# A nanobody on the helical face of a RelE/ParE toxin

A leucine on one helix of the target, a bacterial type II toxin-antitoxin toxin of the RelE/ParE family, lies beneath both CDR2 and CDR3 of the starting nanobody. All structures and binding outcomes here are computed predictions, not measurements.

Target: MRVVRYHPEAREEFLRQVAWYAGFSTRLAERYDRAVRKAEVQAAEAPEQWPPYSFRTRRIIDRTFKFSLVYFHNENEIYVVALAPMQRKPAYWKARLSDG

Starting nanobody: QVQLQESGGGLVQAGGSLRLSCAASGTTISINNAGWYRQAPGKERELVASIFDNGDTLYADSVKGRFTISRDNAKNTVYLQMNSLKPEDTAVYYCAVLKLTRSRNGLYDFYWGQGTQVTVSS

Co-folded model of the target and the binder:
Amino acid sequence: MRVVRYHPEAREEFLRQVAWYAGFSTRLAERYDRAVRKAEVQAAEAPEQWPPYSFRTRRIIDRTFKFSLVYFHNENEIYVVALAPMQRKPAYWKARLSDG
Amino acid sequence: QVQLQESGGGLVQAGGSLRLSCAASGTTISINNAGWYRQAPGKERELVASIFDNGDTLYADSVKGRFTISRDNAKNTVYLQMNSLKPEDTAVYYCAVLKLTRSRNGLYDFYWGQGTQVTVSS
Repeated sequence: MRVVRYHPEAREEFLRQVAWYAGFSTRLAERYDRAVRKAEVQAAEAPEQWPPYSFRTRRIIDRTFKFSLVYFHNENEIYVVALAPMQRKPAYWKARLSDG
Repeated sequence: QVQLQESGGGLVQAGGSLRLSCAASGTTISINNAGWYRQAPGKERELVASIFDNGDTLYADSVKGRFTISRDNAKNTVYLQMNSLKPEDTAVYYCAVLKLTRSRNGLYDFYWGQGTQVTVSS
């Protein structure tokens, strides 16, 4: 199973959402974290099973917490470029691809 | 062991100011991702302010413009400056720190302080 890595700005998106949900309850923040991890595992187990997206990425949608896990992969890893809120402009994360 | 100690709470008149401090002690805690939360009697806990690794901040709408979160990494301390206090700001205020315990998988732990009472009289 491939290793999952996050772009720094995608990690910031995760942390912001955890802080937000923890304001309502610790349990809700834990549910959000589990939903993100489920998407990570889905990408790592079968990276080509999920719909292609912009700029050679793929995405996994979580409709409960309304985010997309946007990633690309190689043989060794899954690289998460965004935990994209459904309301954000498509490809707002494009610049992150040039970071590596 | 990780400990968070809040201080600076108390009784203040409406329109007044308080500065809360949260000192982190122990061998491993980083205040890079920290926040203040509050809980008034009979209400759910709510986020007041967060400060993140990159220095960005997040505020509840109810405190925006009146409260300021900051940190001093040298002192391992997070602050909440509360100005123009209102009776509805009355609550127990909790410091929290989010620590990532594994890279790459996004694992985290919340560490919570004991809370400090803020009471704003009219």

Numbering is sequential along each chain, not by an antibody scheme. That leucine is the target's Leu15. Its nonpolar neighbours include Phe14, Val18 and Ala19, bordered by charged Arg11, Glu12 and Arg16. Every edit is to the binder, and each mutant is built on and compared with the current lead, initially the starting design.

## The CDR3 loop and the CDR2 edge

Gly106Thr with Tyr108Arg makes predicted binding weaker. In CDR3, Gly106 only grazes the target, while Tyr108 rests on target Phe14, Val18 and Asp33 and hydrogen-bonds to the backbone of Ala29 and Glu30. The mutant has no reliable pose, though arginine plausibly suits this partly nonpolar patch poorly.

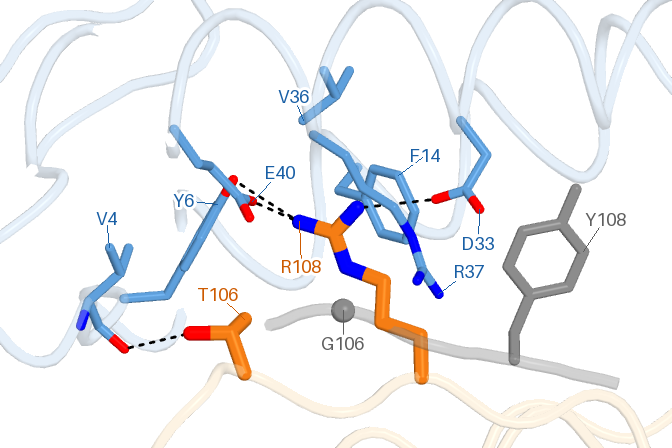
Tyr108Arg and Gly106Thr near target Phe14, Asp33 and Arg37, with old side chains gray, new ones orange and target residues blue. Each close-up shows one of several predicted models, with close polar atoms joined by dashes; the text goes by what most predictions agree on, which may be fewer bonds.

Asp56Asn with Arg104Ser yields a tighter predicted binder and becomes the current lead. Position 56 in CDR2 trades a salt bridge with target Arg16 for a hydrogen bond to Glu12, and binder Asp53 no longer sits close to that glutamate. Less crowding of negative charges may explain the gain, since Ser104 simply gives up arginine's contact with target Val4.

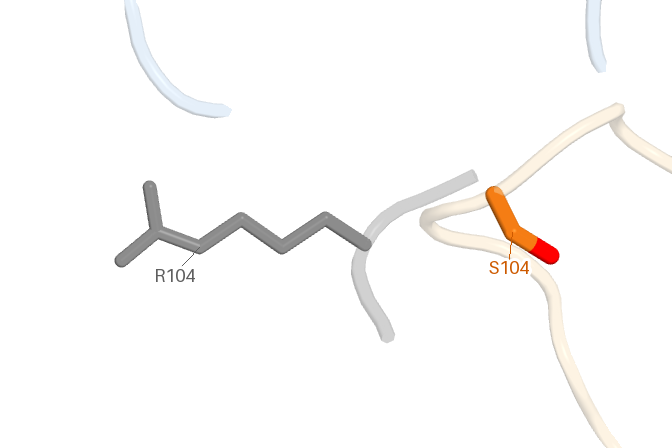
Arg104Ser, with the old binder laid onto the new pose and no target residue close enough to draw.

Modelling places Ser50Thr, Gly106Thr and Tyr108Asn together above the current lead, and all are kept. Thr50 in CDR2 settles against target Ala19, while Thr106 only brushes Asp33. Asn108 drops tyrosine's contact with Asp33, and neighbouring Leu107 now reaches target Val18, suggesting that the loop reseats itself. Threonine at 106 therefore need not be harmful.

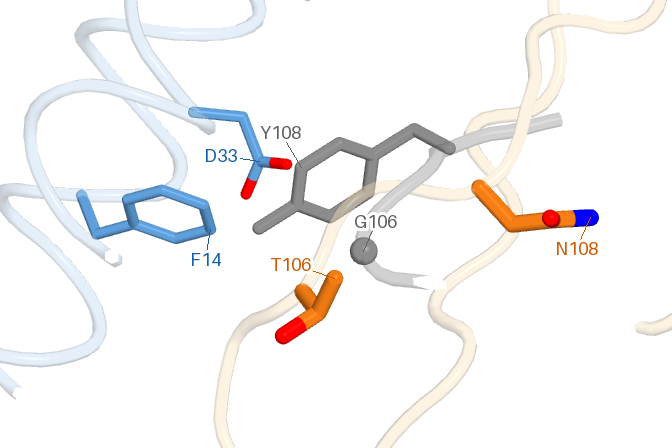
Tyr108Asn and Gly106Thr beside target Phe14 and Asp33.

## The face around Glu12, Arg16 and Ala19

Asn54Ser, Leu58Asp and Leu98Ile together make predicted binding stronger, giving a new lead. Ser54 keeps the hydrogen bond to target Glu12, and Asp58 turns a nonpolar contact with Arg16 into a salt bridge. In CDR3, Ile98 covers target Leu15, Val18 and Ala19, where leucine met only Val18. Charge pairing and fuller packing probably outweigh small losses, including Thr50's hold on Ala19.

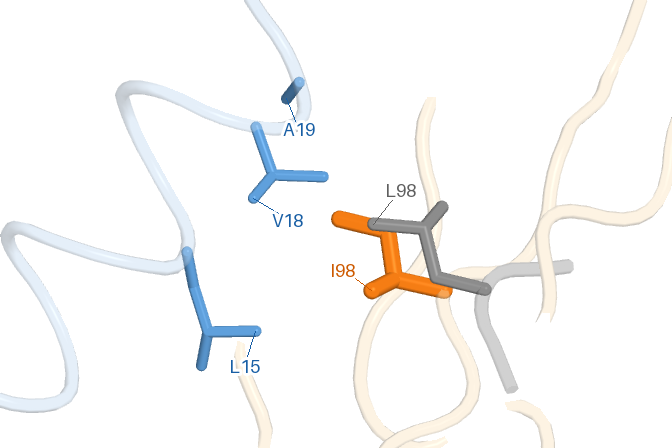
Leu98Ile against target Leu15, Val18 and Ala19.

Thr50Leu with Phe52Tyr yields a predicted binder about equivalent to the current lead, which stays. Leu50 reaches target Arg16 and Ala19, but Tyr52 loses phenylalanine's contact with Arg16 while keeping Glu12 and Leu15. Binder Asp53 also approaches Glu12 again, so gains and costs may cancel.

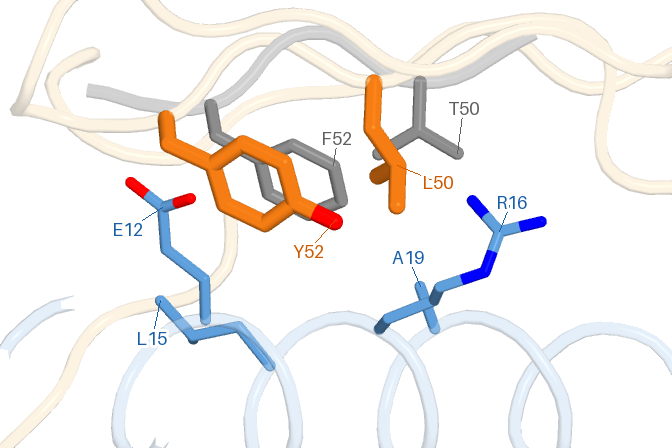
Phe52Tyr and Thr50Leu beside target Glu12, Leu15, Arg16 and Ala19.

Asn56Pro with Asp58Tyr falls far below the current lead in the prediction. Proline cannot donate asparagine's hydrogen bond to target Glu12, and tyrosine leans on Arg16 without pairing its charge. Binder Ser54 also lets go of Glu12, so the loss of polar anchoring is a likely cause.

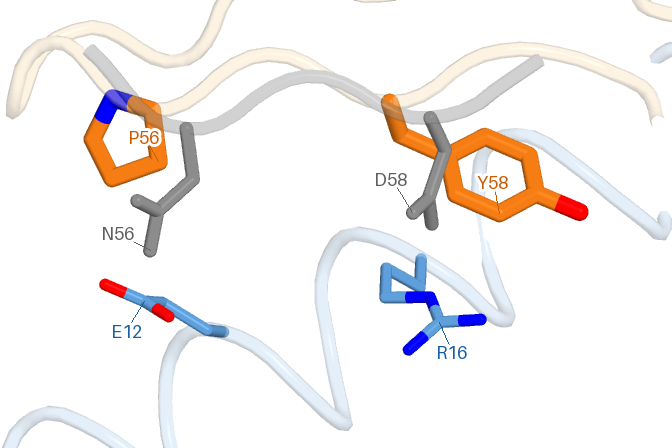
Asn56Pro and Asp58Tyr facing target Glu12 and Arg16.

Thr50Lys, Asp58Gln and Phe110Trp together make predicted binding much weaker, and no dependable pose emerges. The edits put a positive charge near target Ala19, neutralize the partner of Arg16 and enlarge the CDR3 ring lying on Val18 and Ala22. Any of these could be responsible.

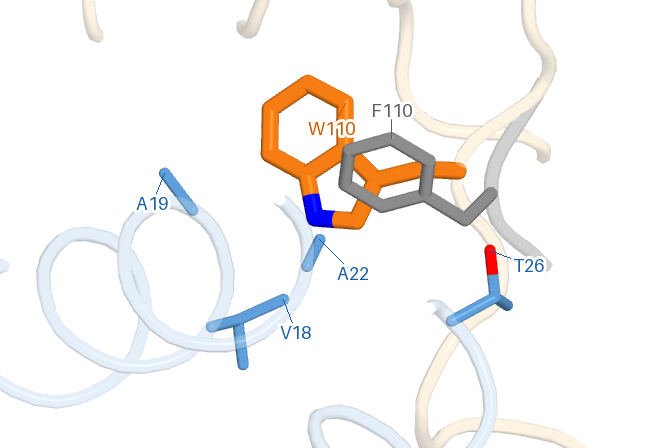
Phe110Trp near target Val18, Ala22 and Thr26, with the mutant laid onto the earlier design's pose.

## The surface from Arg11 to Asp33

Asn105Val with Leu107Val yields a looser predicted binder. Val105 touches target Tyr6, Arg11 and Phe14 but loses hydrogen bonds to Arg11 and Arg37. Leu107 spans target Val18, Ala29, Glu30 and Asp33, with a backbone hydrogen bond to Asp33, whereas Val107 retains only Val18. Valine seems too short to bridge this surface.

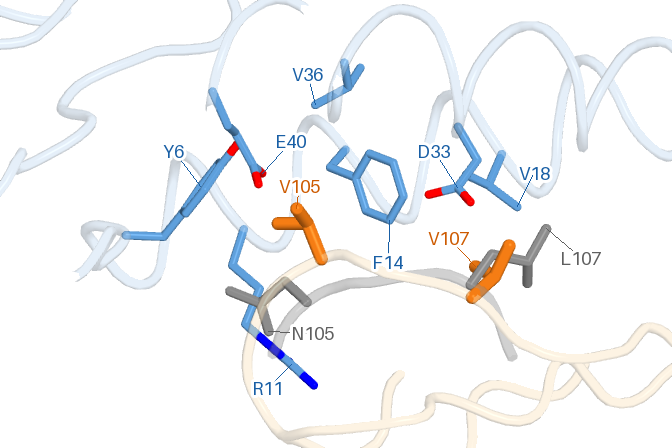
Asn105Val and Leu107Val among target Tyr6, Arg11, Phe14, Val18 and Asp33.

Thr50Ser, Ser54Gly and Leu100Arg together rank far below the current lead in the prediction. With no trustworthy pose, only the old contacts offer clues. Glycine removes the hydroxyl that bonds to target Glu12, and arginine replaces a CDR3 leucine lying on Phe14 and Leu15, possibly bringing a like charge toward Arg11.

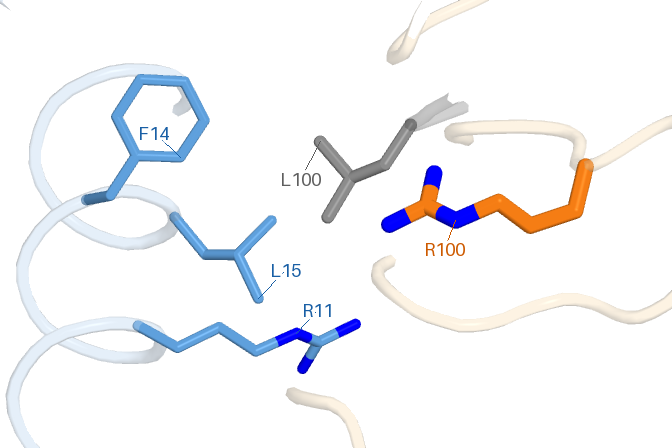
Leu100Arg near target Arg11, Phe14 and Leu15, with the mutant laid onto the earlier design's pose.

Asp53Asn with Leu107Tyr makes predicted binding much weaker. Neutral Asn53 forfeits the salt bridge to target Arg11, and Tyr107 merely skims Asp33 and Arg37. The ring apparently cannot settle where leucine does, although the lost charge pair may matter as much.

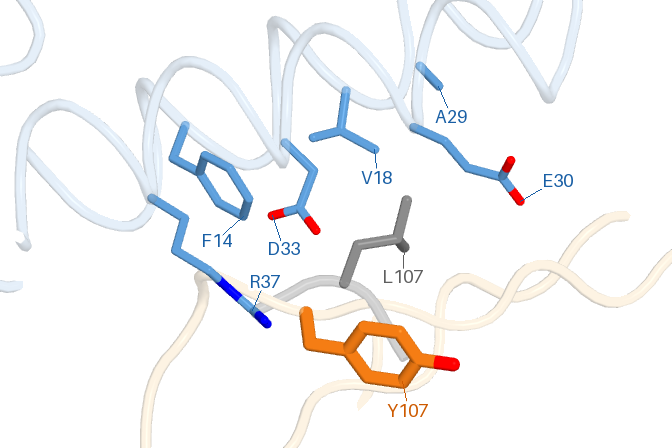
Leu107Tyr among target Val18, Ala29, Glu30, Asp33 and Arg37.

Ser54Ala, Leu107Phe and Phe110Tyr together yield a far looser predicted binder. Ala54 cannot hydrogen-bond to target Glu12, Phe107 keeps only Glu30, and Tyr110 holds Val18 but loses Ala22. Binder Ile98 also slips off Leu15 and Ala19. This second aromatic residue at 107 suggests that shape matters there as well as hydrophobicity.

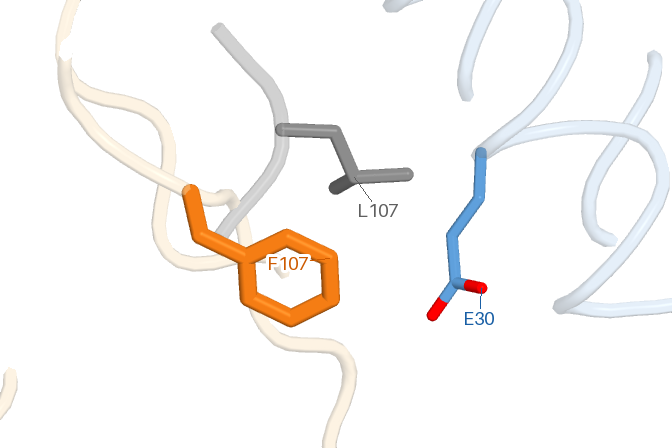
Leu107Phe beside target Glu30, with the old binder laid onto the new pose.

## The patch around Leu15

Prediction puts Ser54Asp, Ile98Gln and Asn105Asp together far below the current lead. The pose is uncertain, but Asp54 would set a negative charge against target Glu12, and Gln98 would bury a polar amide on Leu15, Val18 and Ala19. Asp105 replaces a hydrogen-bonding partner of target Arg11, with effects that cannot be separated from the others.

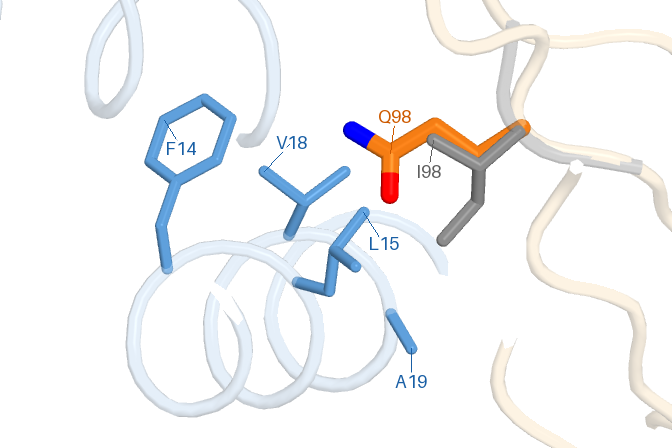
Ile98Gln near target Leu15, Val18 and Ala19, with the mutant laid onto the earlier design's pose.

Asp58Ser, Leu100Lys and Leu107Ala together make predicted binding much weaker, again without a credible pose. Serine removes the charge paired with target Arg16, lysine brings charge to Phe14 and Leu15, and alanine lacks leucine's reach toward Val18 and Asp33. Several supports probably give way at once.

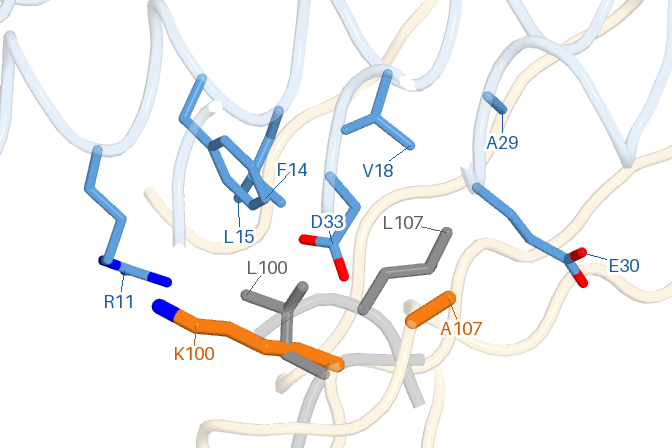
Leu107Ala and Leu100Lys near target Phe14, Leu15, Val18 and Asp33.

Thr50Ala, Phe52Met and Asn56Ser together yield a far looser predicted binder. Yet Ala50 still grazes target Ala19, Met52 meets the same residues as phenylalanine, and Ser56 still hydrogen-bonds to Glu12. Some packing is lost, at 56 and between binder Ile98 and target Leu15, but the contacts do not explain so large a drop.

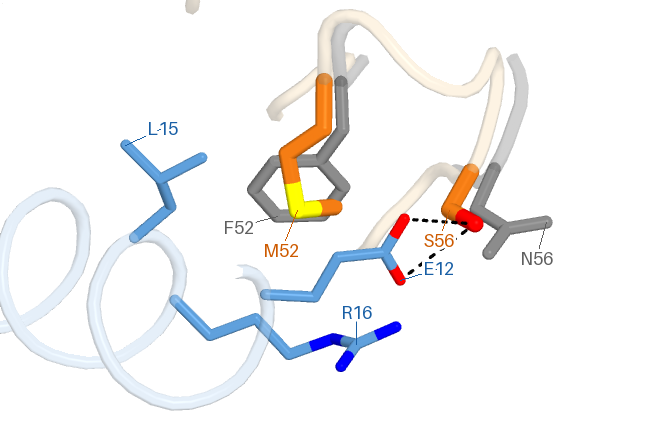
Phe52Met and Asn56Ser against target Glu12, Leu15 and Arg16.

## The rims at Ala22, Arg16 and Arg37

Ser103Glu with Phe110Leu is predicted to rank above the current lead and replaces it. Neither residue at CDR3 position 103 makes lasting target contact. Leu110 keeps target Ala22 and exchanges Val18 for Thr26. A smaller side chain may fit this rim better, though an indirect effect of Glu103 remains possible.

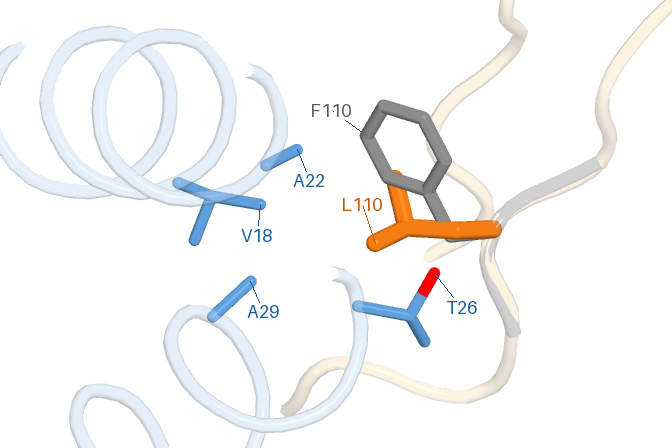
Phe110Leu beside target Val18, Ala22, Thr26 and Ala29.

Asp58Thr, Ile98Tyr and Thr106Arg together leave predicted binding about the same, so the current lead stands. Thr58 loses the salt bridge to target Arg16, and Tyr98 keeps Val18 and Ala19 but not Leu15. Arg106 gives up threonine's hydrogen bond to target Arg37 and sits near its like charge, but pairs with Glu40. That new salt bridge may offset the losses.

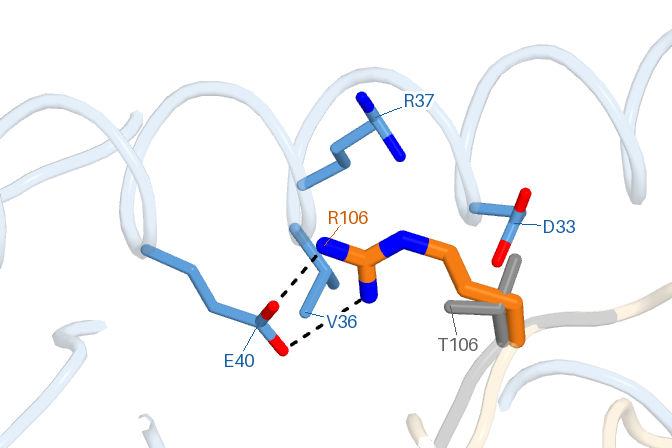
Thr106Arg among target Asp33, Val36, Arg37 and Glu40.

Phe52Pro with Asp58Asn yields a much looser predicted binder, with no well-defined pose. Proline removes the ring lying across target Glu12, Leu15 and Arg16 and may distort CDR2, while asparagine cannot form the salt bridge to Arg16. Since the previous mutant does without that bridge, proline is the likelier cause.

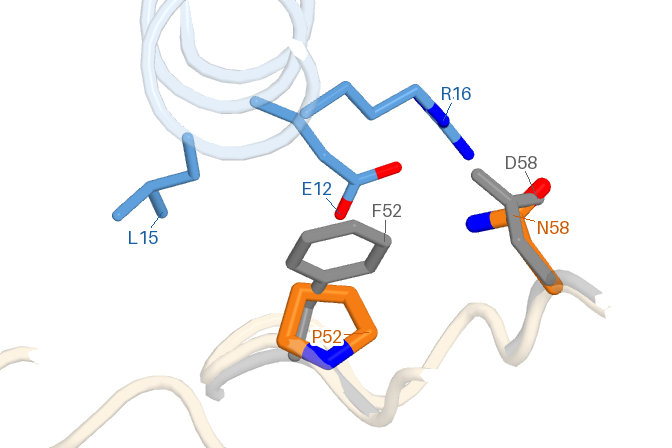
Phe52Pro and Asp58Asn near target Glu12, Leu15 and Arg16, with the mutant laid onto the earlier design's pose.

Modelling places Phe52Leu, Thr106Asp and Leu110Trp together far below the current lead. Leu52 loses target Arg16, and Asp106 makes a backbone hydrogen bond with Arg37 but no salt bridge. Trp110 spreads over target Val18, Ala22 and Ala29, while binder Ile98 leaves Val18 and Ala19. The large ring may be displacing central packing.

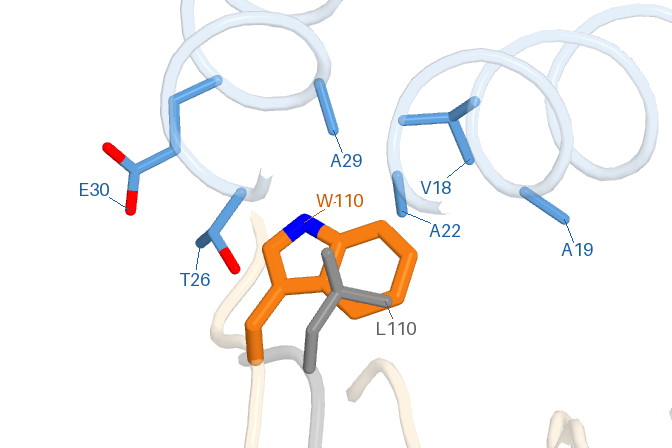
Leu110Trp among target Val18, Ala19, Ala22, Thr26 and Ala29.

Asn105Ala with Asn108Phe makes predicted binding little different, and neither edit is kept. Ala105 gives up packing on target Tyr6, Arg11 and Phe14, while the binder's Asp53 and Thr106 lose their bonds to Arg11 and Arg37 respectively. Phe108 apparently compensates by covering target Phe14, Val18, Ala29, Glu30 and Asp33.

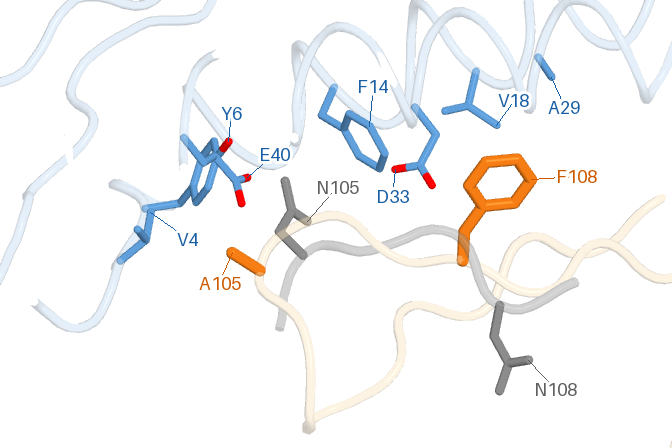
Asn105Ala and Asn108Phe near target Tyr6, Phe14, Val18, Ala29 and Asp33.

## The assembled interface

The best design is the lead formed by Ser103Glu and Phe110Leu. It also carries Ser50Thr, Asn54Ser, Asp56Asn, Leu58Asp, Leu98Ile, Arg104Ser, Gly106Thr and Tyr108Asn. It is predicted to bind far better than the start, with a confidently modelled interface.

Final nanobody: QVQLQESGGGLVQAGGSLRLSCAASGTTISINNAGWYRQAPGKERELVATIFDSGNTDYADSVKGRFTISRDNAKNTVYLQMNSLKPEDTAVYYCAVIKLTRESNTLNDLYWGQGTQVTVSS

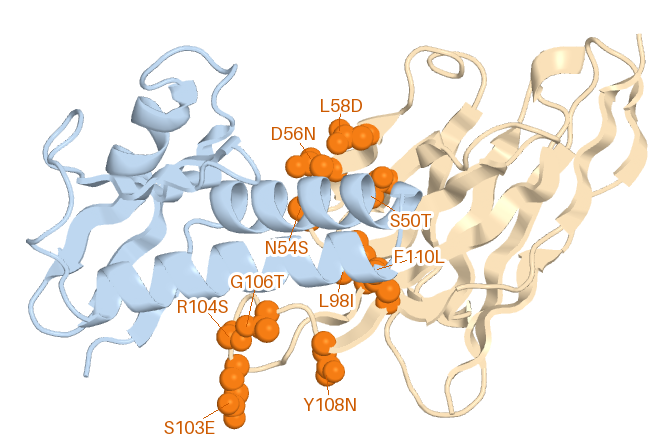
The whole final complex, with the target pale blue, the binder pale orange and side chains that differ from the start as orange spheres.

Because the edits come in groups, preferences at single positions are inferences. The predictions favor nonpolar cover over target Phe14, Leu15, Val18 and Ala19, supplied by binder Ile98, Leu100 and an aromatic ring at 52. They favor leucine at 107, reaching from target Val18 to Asp33, and at 110, against Ala22 and Thr26. Framework Tyr37 and Trp112 add hydrogen bonds to the target's Ala19 backbone and Thr26.

Around this centre, the predictions favor complementary polar groups: neutral donors Ser54 and Asn56 for target Glu12, Asp53 for Arg11, Asp58 for Arg16, and Asn105 and Thr106 for Arg37. Either salt bridge can be lost when other contacts appear to compensate. The changes to avoid, judging by the mutants predicted to bind less well, are positive charge at 100, a polar amide at 98, proline at 52 or 56, loss of the donor at 54, shorter or aromatic residues at 107, and tryptophan at 110.